The target is a quercetin dioxygenase-like cupin family protein from Flavobacteriales.

Target sequence: MEQIDVKIGEIGTKVLFETEHVKVWDLTLAPGEATKWHKHQMDYMFVVVKNGKVATEYINGEIENQDDEIGIVDFRKKDIPHRLVNNDNQEYKNIVVEFKATFSED

Starting binder: QKYDFDLEKLAKAIKEKVAGVKDVPGLVEKIIKSLKKNAKKHREAAKKNLEGIRLIFAVIAKALNPENYEAIMAEIEKILQ

None of these binders has been made or tested, so every structure and outcome here is a computed prediction.

## Round 1: K48L

Does binding get better or worse with K48L in the starting binder, our first template?

Prediction: Most likely neither. In the binder's third helix, leucine rests against target T102 just as lysine did, so the charge seems dispensable. The template only advances when a variant improves on it, so K48 stays.

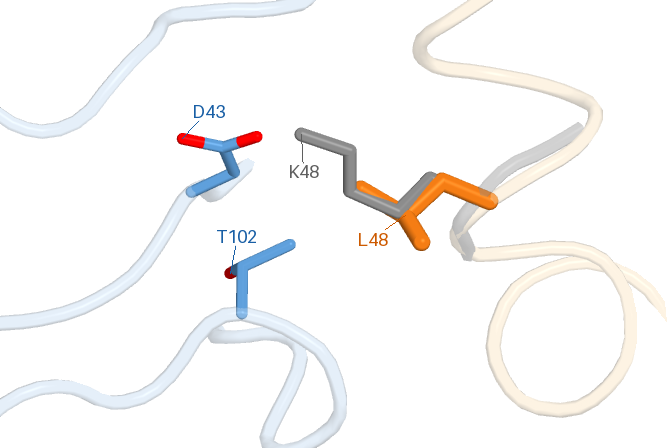
K48L near target D43 and T102, with the old side chain gray, the new one orange and target residues blue. In every panel, a dashed line is a polar contact in that particular model; a bond that most other predictions lack is treated as absent in the text.

## Round 2: V18G

Would swapping the template for V18G improve our hit?

Prediction: No, a major setback. V18, in the binder's first helix, touches target V49. With glycine, the binder has no reliable modelled placement. Losing the side chain probably costs a hydrophobic contact and loosens the helix.

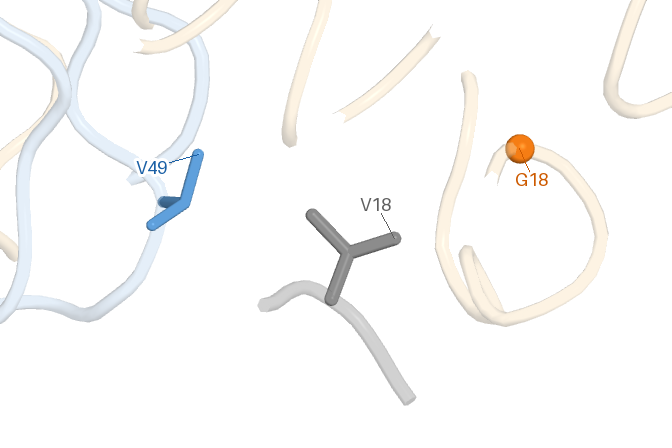
V18G overlaid on the template's pose, beside target V49.

## Round 3: K48F and F57Y

Our budget only covers variants that improve binding. Does K48F with F57Y qualify?

Prediction: It doesn't; binding drops sharply. Binder F48 loses the contact with target T102, while Y57, also in helix 3, still meets target M45 and V73. The binder's N-terminal region lets go of target F17 and T19. A hydroxyl may suit the greasy site at 57 poorly, but either change could be responsible.

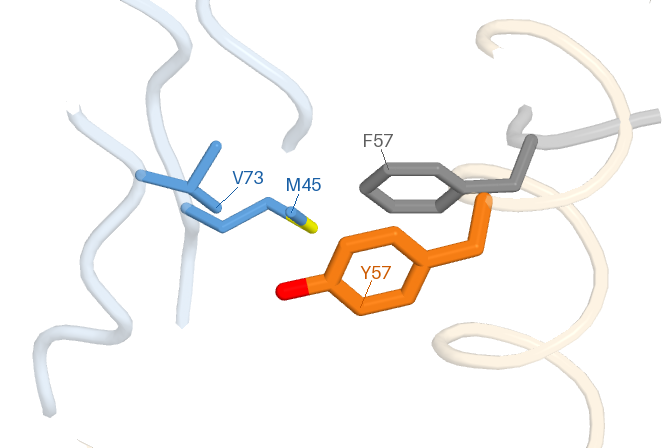
F57Y with target M45 and V73.

## Round 4: V18K

Is binding stronger or weaker with V18K?

Prediction: Much weaker, most likely. The binder finds no convincing pose. Lysine puts a charge where valine met target V49, and this nonpolar spot probably cannot repay the cost of pulling it from water.

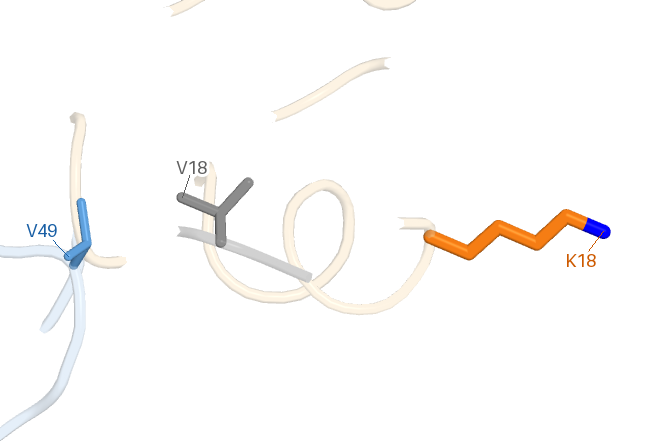
V18K superimposed on the template's pose, near target V49.

## Round 5: L7K and I31V

Would L7K with I31V be an upgrade on the template?

Prediction: No, a big step back. In binder helix 1, L7 lay against target F17, which lysine only grazes. In helix 2, I31 reached target V47 and G71, but the shorter valine keeps only G71. Both changes thin the hydrophobic contact, so they may share the blame.

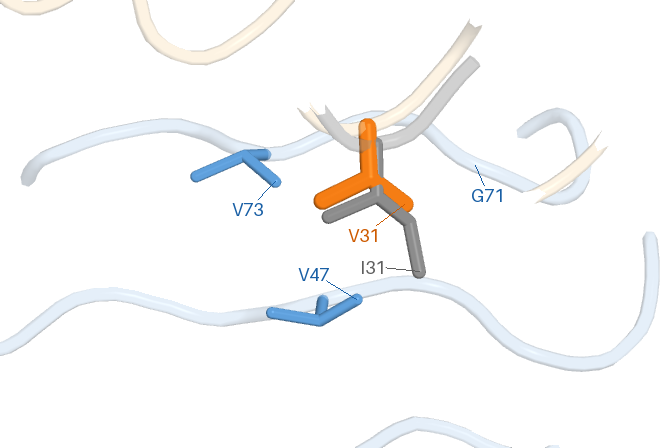
I31V with target V47, G71 and V73.

## Round 6: L7W and I31G

If we only pay for better binding, does L7W with I31G make the cut?

Prediction: It doesn't; binding falls steeply. No trustworthy pose emerges. Glycine removes the side chain that covered target V47 and G71, and tryptophan adds bulk by target F17. Both variants that shrink binder position 31 fare badly, though both also alter position 7.

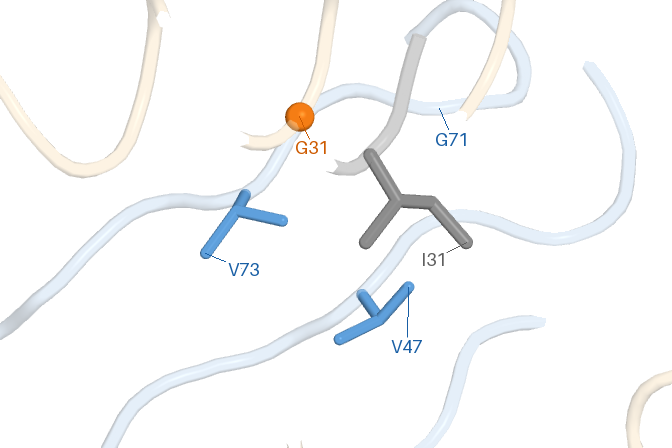
I31G with target V47, G71 and V73.

## Round 7: I14P and I53T

Which way does binding move with I14P and I53T?

Prediction: Far downward, most likely, with no settled pose. Binder I14 touched target I95, and binder I53 lay against target F75 and F99. Proline may disrupt helix 1, while threonine offers those rings a smaller, more polar partner. The effects cannot be separated.

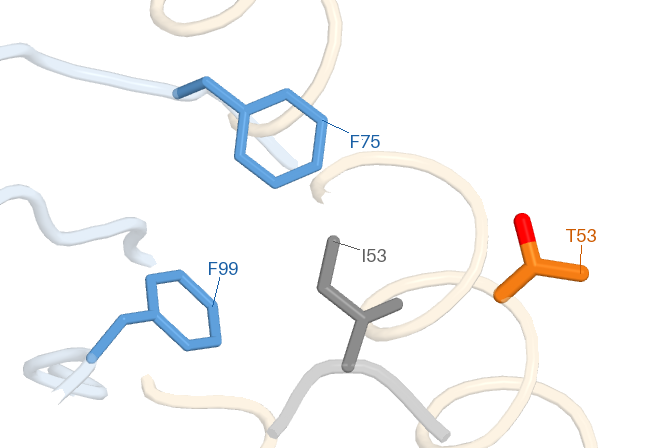
I53T overlaid on the template's pose, with target F75 and F99.

## Round 8: K17E

Would trading the template for K17E improve our hit?

Prediction: Yes, an improvement. In binder helix 1, K17 formed a salt bridge with target D26, hydrogen bonded to T28 and touched V49 and I95. Glutamate instead pairs with target K14 and K93 and leans on L16, despite sitting near the like charge of D26.

The target's two lysines plausibly make this a poor place for another positive charge. Elsewhere, binder I14 takes up contact with target F17 as D6 and L7 release it, and binder L55 meets target T19 and H21. K17E becomes the template.

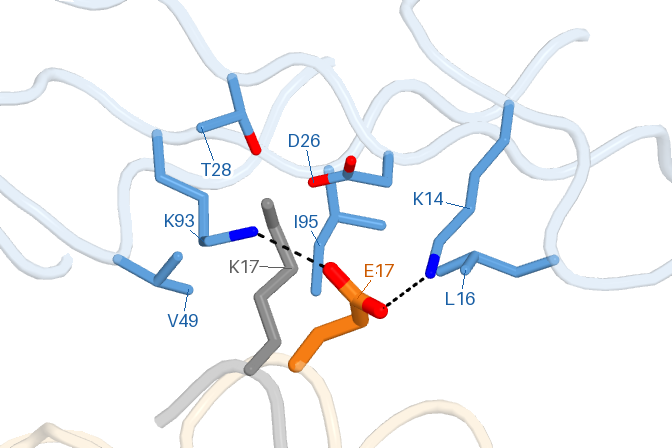
K17E among target K14, L16, D26 and K93.

## Round 9: L55P

Does L55P earn a place in a budget reserved for better binders?

Prediction: It doesn't; binding goes far down. Proline loses leucine's hold on target T19 and H21, and binder I14 and V59 both leave target F17. Lacking a backbone NH, proline probably distorts helix 3.

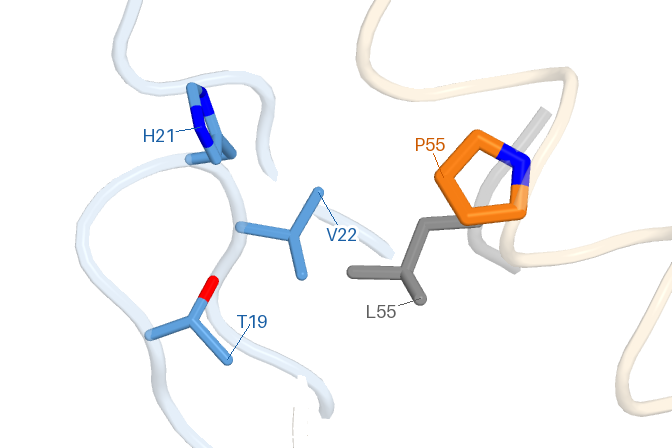
L55P near target T19, H21 and V22.

## Round 10: L55E and F57L

Does binding get better or worse with L55E and F57L?

Prediction: Most likely neither. Binder E55 keeps the contacts with target T19 and H21 and adds a hydrogen bond to T19, so this site appears to accept a polar, helix-friendly residue. Binder L57 loses phenylalanine's contact with target M45. A gain and a loss may cancel, or both may be minor. The template stays.

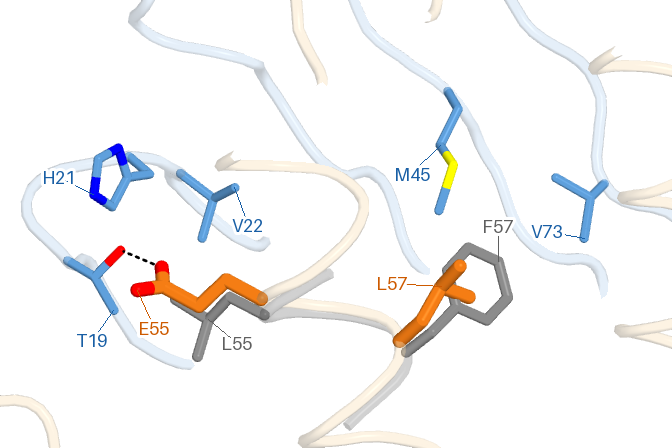
L55E and F57L with target T19, H21, M45 and V73.

## Round 11: S34I and F57M

Would S34I with F57M give us a better hit?

Prediction: No, a severe setback, and the binder's placement becomes uncertain. S34, in binder helix 2, nestled against target I72 and hydrogen bonded to the backbone of V73. Isoleucine is bulkier and has no hydroxyl, a plausible problem at a strand edge. Methionine also replaces the ring beside target M45, so the cause is unresolved.

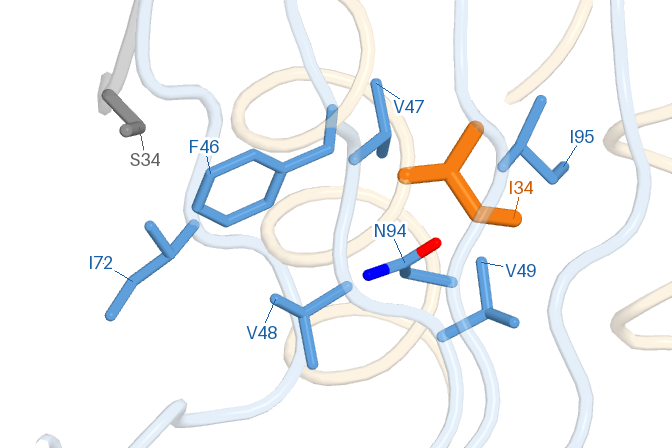
S34I superimposed on the template's pose, with target V47, V48, V49 and I72.

## Round 12: V59R

Only stronger binders get funded. Does V59R qualify?

Prediction: It doesn't; binding plunges. V59, in binder helix 3, touched target F17. Arginine makes no lasting contact, and binder I14 also loses target F17 and I95. A long, charged side chain seems to unsettle this hydrophobic cluster.

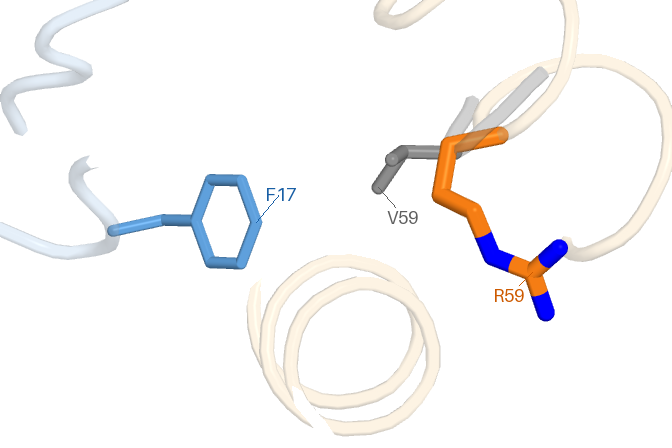
V59R beside target F17.

## Round 13: I60T

Does I60T help or hurt binding?

Prediction: It most likely hurts a lot, leaving no dependable pose. Binder I60 only brushes target V47, so direct contacts don't explain the drop. The isoleucine may support the binder's own core.

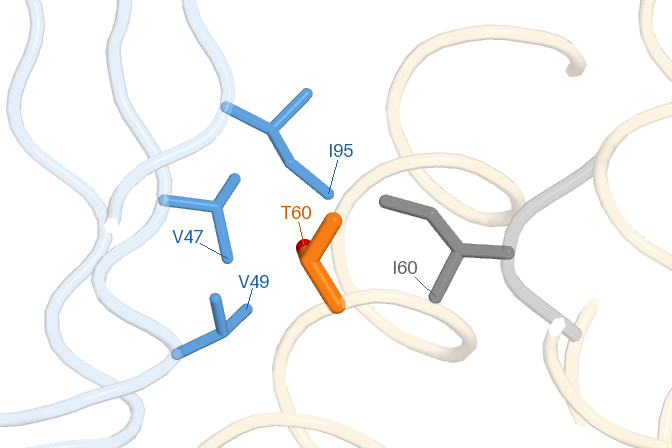
I60T overlaid on the template's pose, near target V47, V49 and I95.

## Round 14: E17H

Would moving to E17H improve our hit?

Prediction: No, it's a lateral change. Binder H17 gives up the salt bridges to target K14 and K93 but escapes the repulsion from D26. It touches target L16, D26, K93 and I95 and hydrogen bonds to the backbone of N94. A negative charge is apparently optional here, and round 8 may owe much to removing lysine. The template keeps E17.

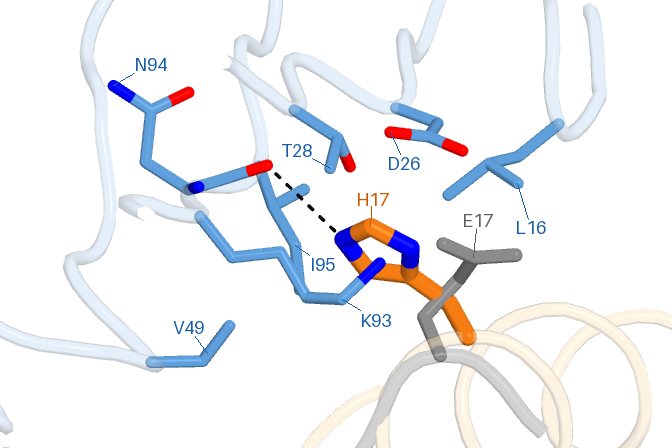
E17H with target L16, D26, K93, N94 and I95.

## Round 15: N49D

With money only for improvements, is N49D worth ordering?

Prediction: It isn't; binding is flat. In binder helix 3, N49 hydrogen bonded to target D43 and touched F99. Aspartate loses that bond, keeps F99 and adds A101, while binder K48 pairs with target D43, perhaps compensating. N49 stays.

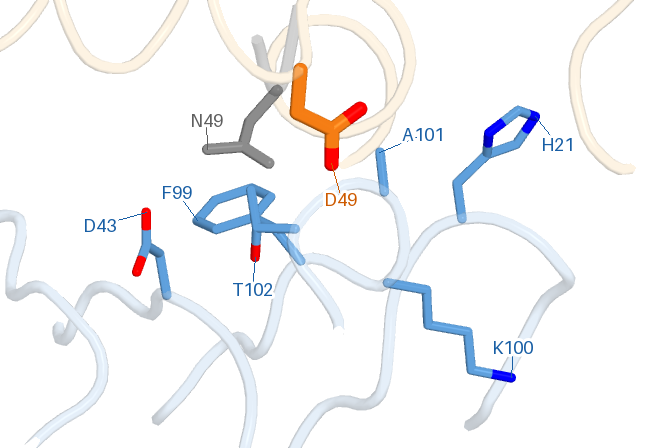
N49D with target D43, F99 and A101.

## Round 16: V18F and A45M

Is binding better or worse with V18F and A45M?

Prediction: Better, most likely. Binder F18 keeps target V49 and extends to I95. In helix 3, A45 hardly reached target D43, whereas methionine lies along D43, F75, R76 and K77. Binder K30 also gains a salt bridge to target E69 and a hydrogen bond to the backbone of I70.

Both larger side chains appear to cover surface that was left open, though neither can be credited alone. Both join E17 in the template.

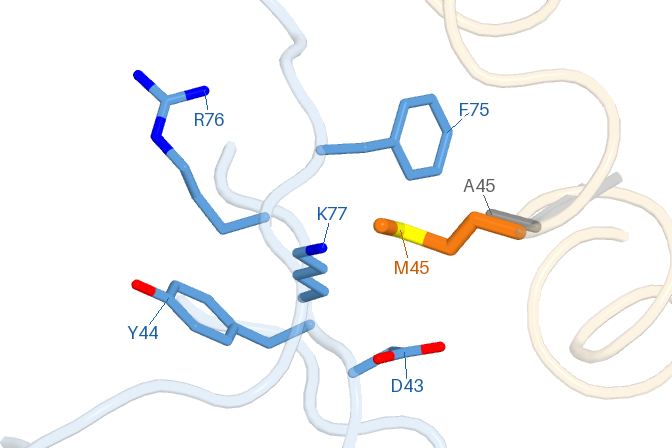
A45M with target D43, F75, R76 and K77.

## Round 17: A39D

Would replacing the template with A39D improve our hit?

Prediction: No, a setback. A39, in binder helix 2, just skims target F75, and aspartate makes no stable contact. Binder N38 loses target D74, and binder F57 loses target V73. The charge may disturb the helix, but the contacts give no clear cause.

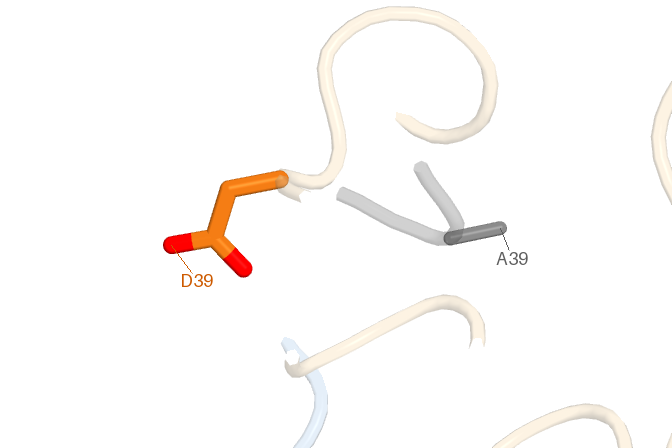
A39D with the template laid onto the new pose and no target residue close enough to draw.

## Round 18: E17K and M45P

Does E17K with M45P qualify for our improvements-only budget?

Prediction: It doesn't; binding drops heavily. Binder K17 regains its salt bridge to target D26 but sits near the positive K93. Binder P45 gives up target F75, R76 and K77, only grazes D43, and may strain helix 3. Lysine already fared worse than glutamate at 17, so both changes could contribute.

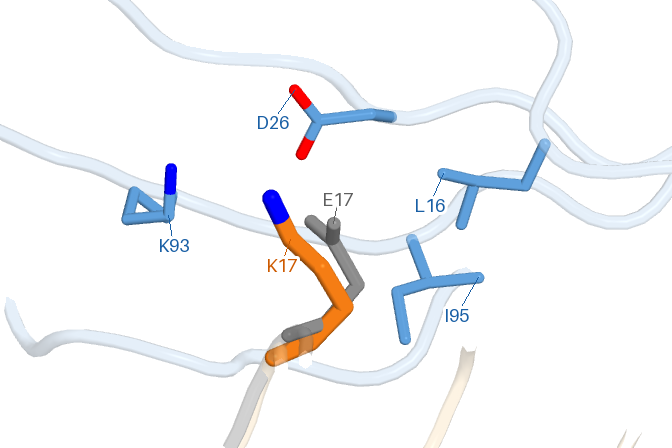
E17K with target L16, D26, K93 and I95.

## Round 19: F18R

Does binding rise or fall with F18R?

Prediction: It most likely falls a long way. Arginine loses the ring's contacts with target V49 and I95, and binder I14 slips off target F17 and I95. As with lysine, a positive charge seems ill suited to this hydrophobic patch.

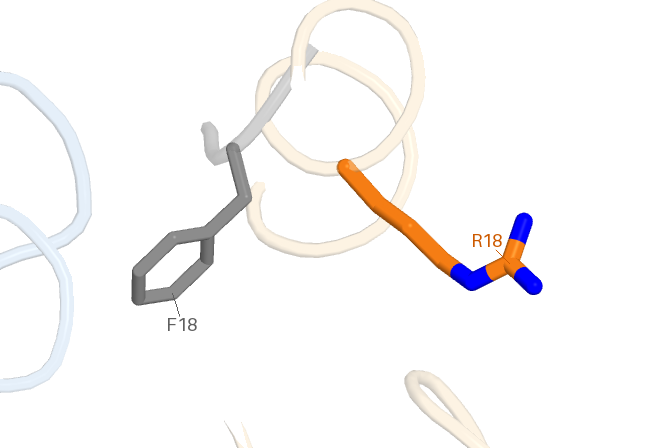
F18R with the template superimposed on the new pose and no target residue near enough to show.

## What the target wants

The best design comes from round 16 and carries K17E, V18F and A45M. It is predicted to bind far better than the starting binder, with a confidently modelled interface.

Final binder: QKYDFDLEKLAKAIKEEFAGVKDVPGLVEKIIKSLKKNAKKHREMAKKNLEGIRLIFAVIAKALNPENYEAIMAEIEKILQ

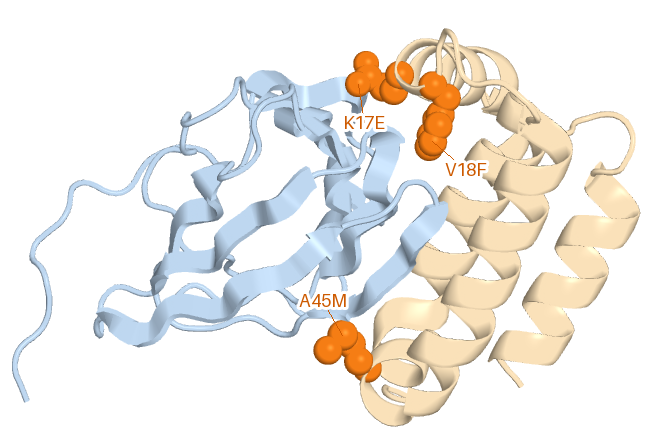
The final complex, with the target pale blue, the binder pale orange and side chains that differ from the start as orange spheres.

The predictions favor broad hydrophobic coverage of the target's strands. Binder I14 and V59 meet target F17, F18 covers target V49 and I95, and I31 reaches target V47. Binder M45 and I53 gather around target F75, while I56 and F57 meet target M45. Support for F18 and M45 comes from changing them together.

Polar groups fit at particular sites. Binder position 17, beside target D26 and K93, does better with glutamate or histidine than with lysine. Binder S34 and N38 hydrogen bond to the backbone of target V73, and K30 pairs with target E69. Binder positions 48, 49 and 55 allow some variation.

The predictions disfavor glycine or positive charge at binder position 18, arginine at 59, aspartate at 39, threonine at 60 and proline in the helices. Shrinking I31 or enlarging S34 also looks risky, although those changes were only tried alongside others.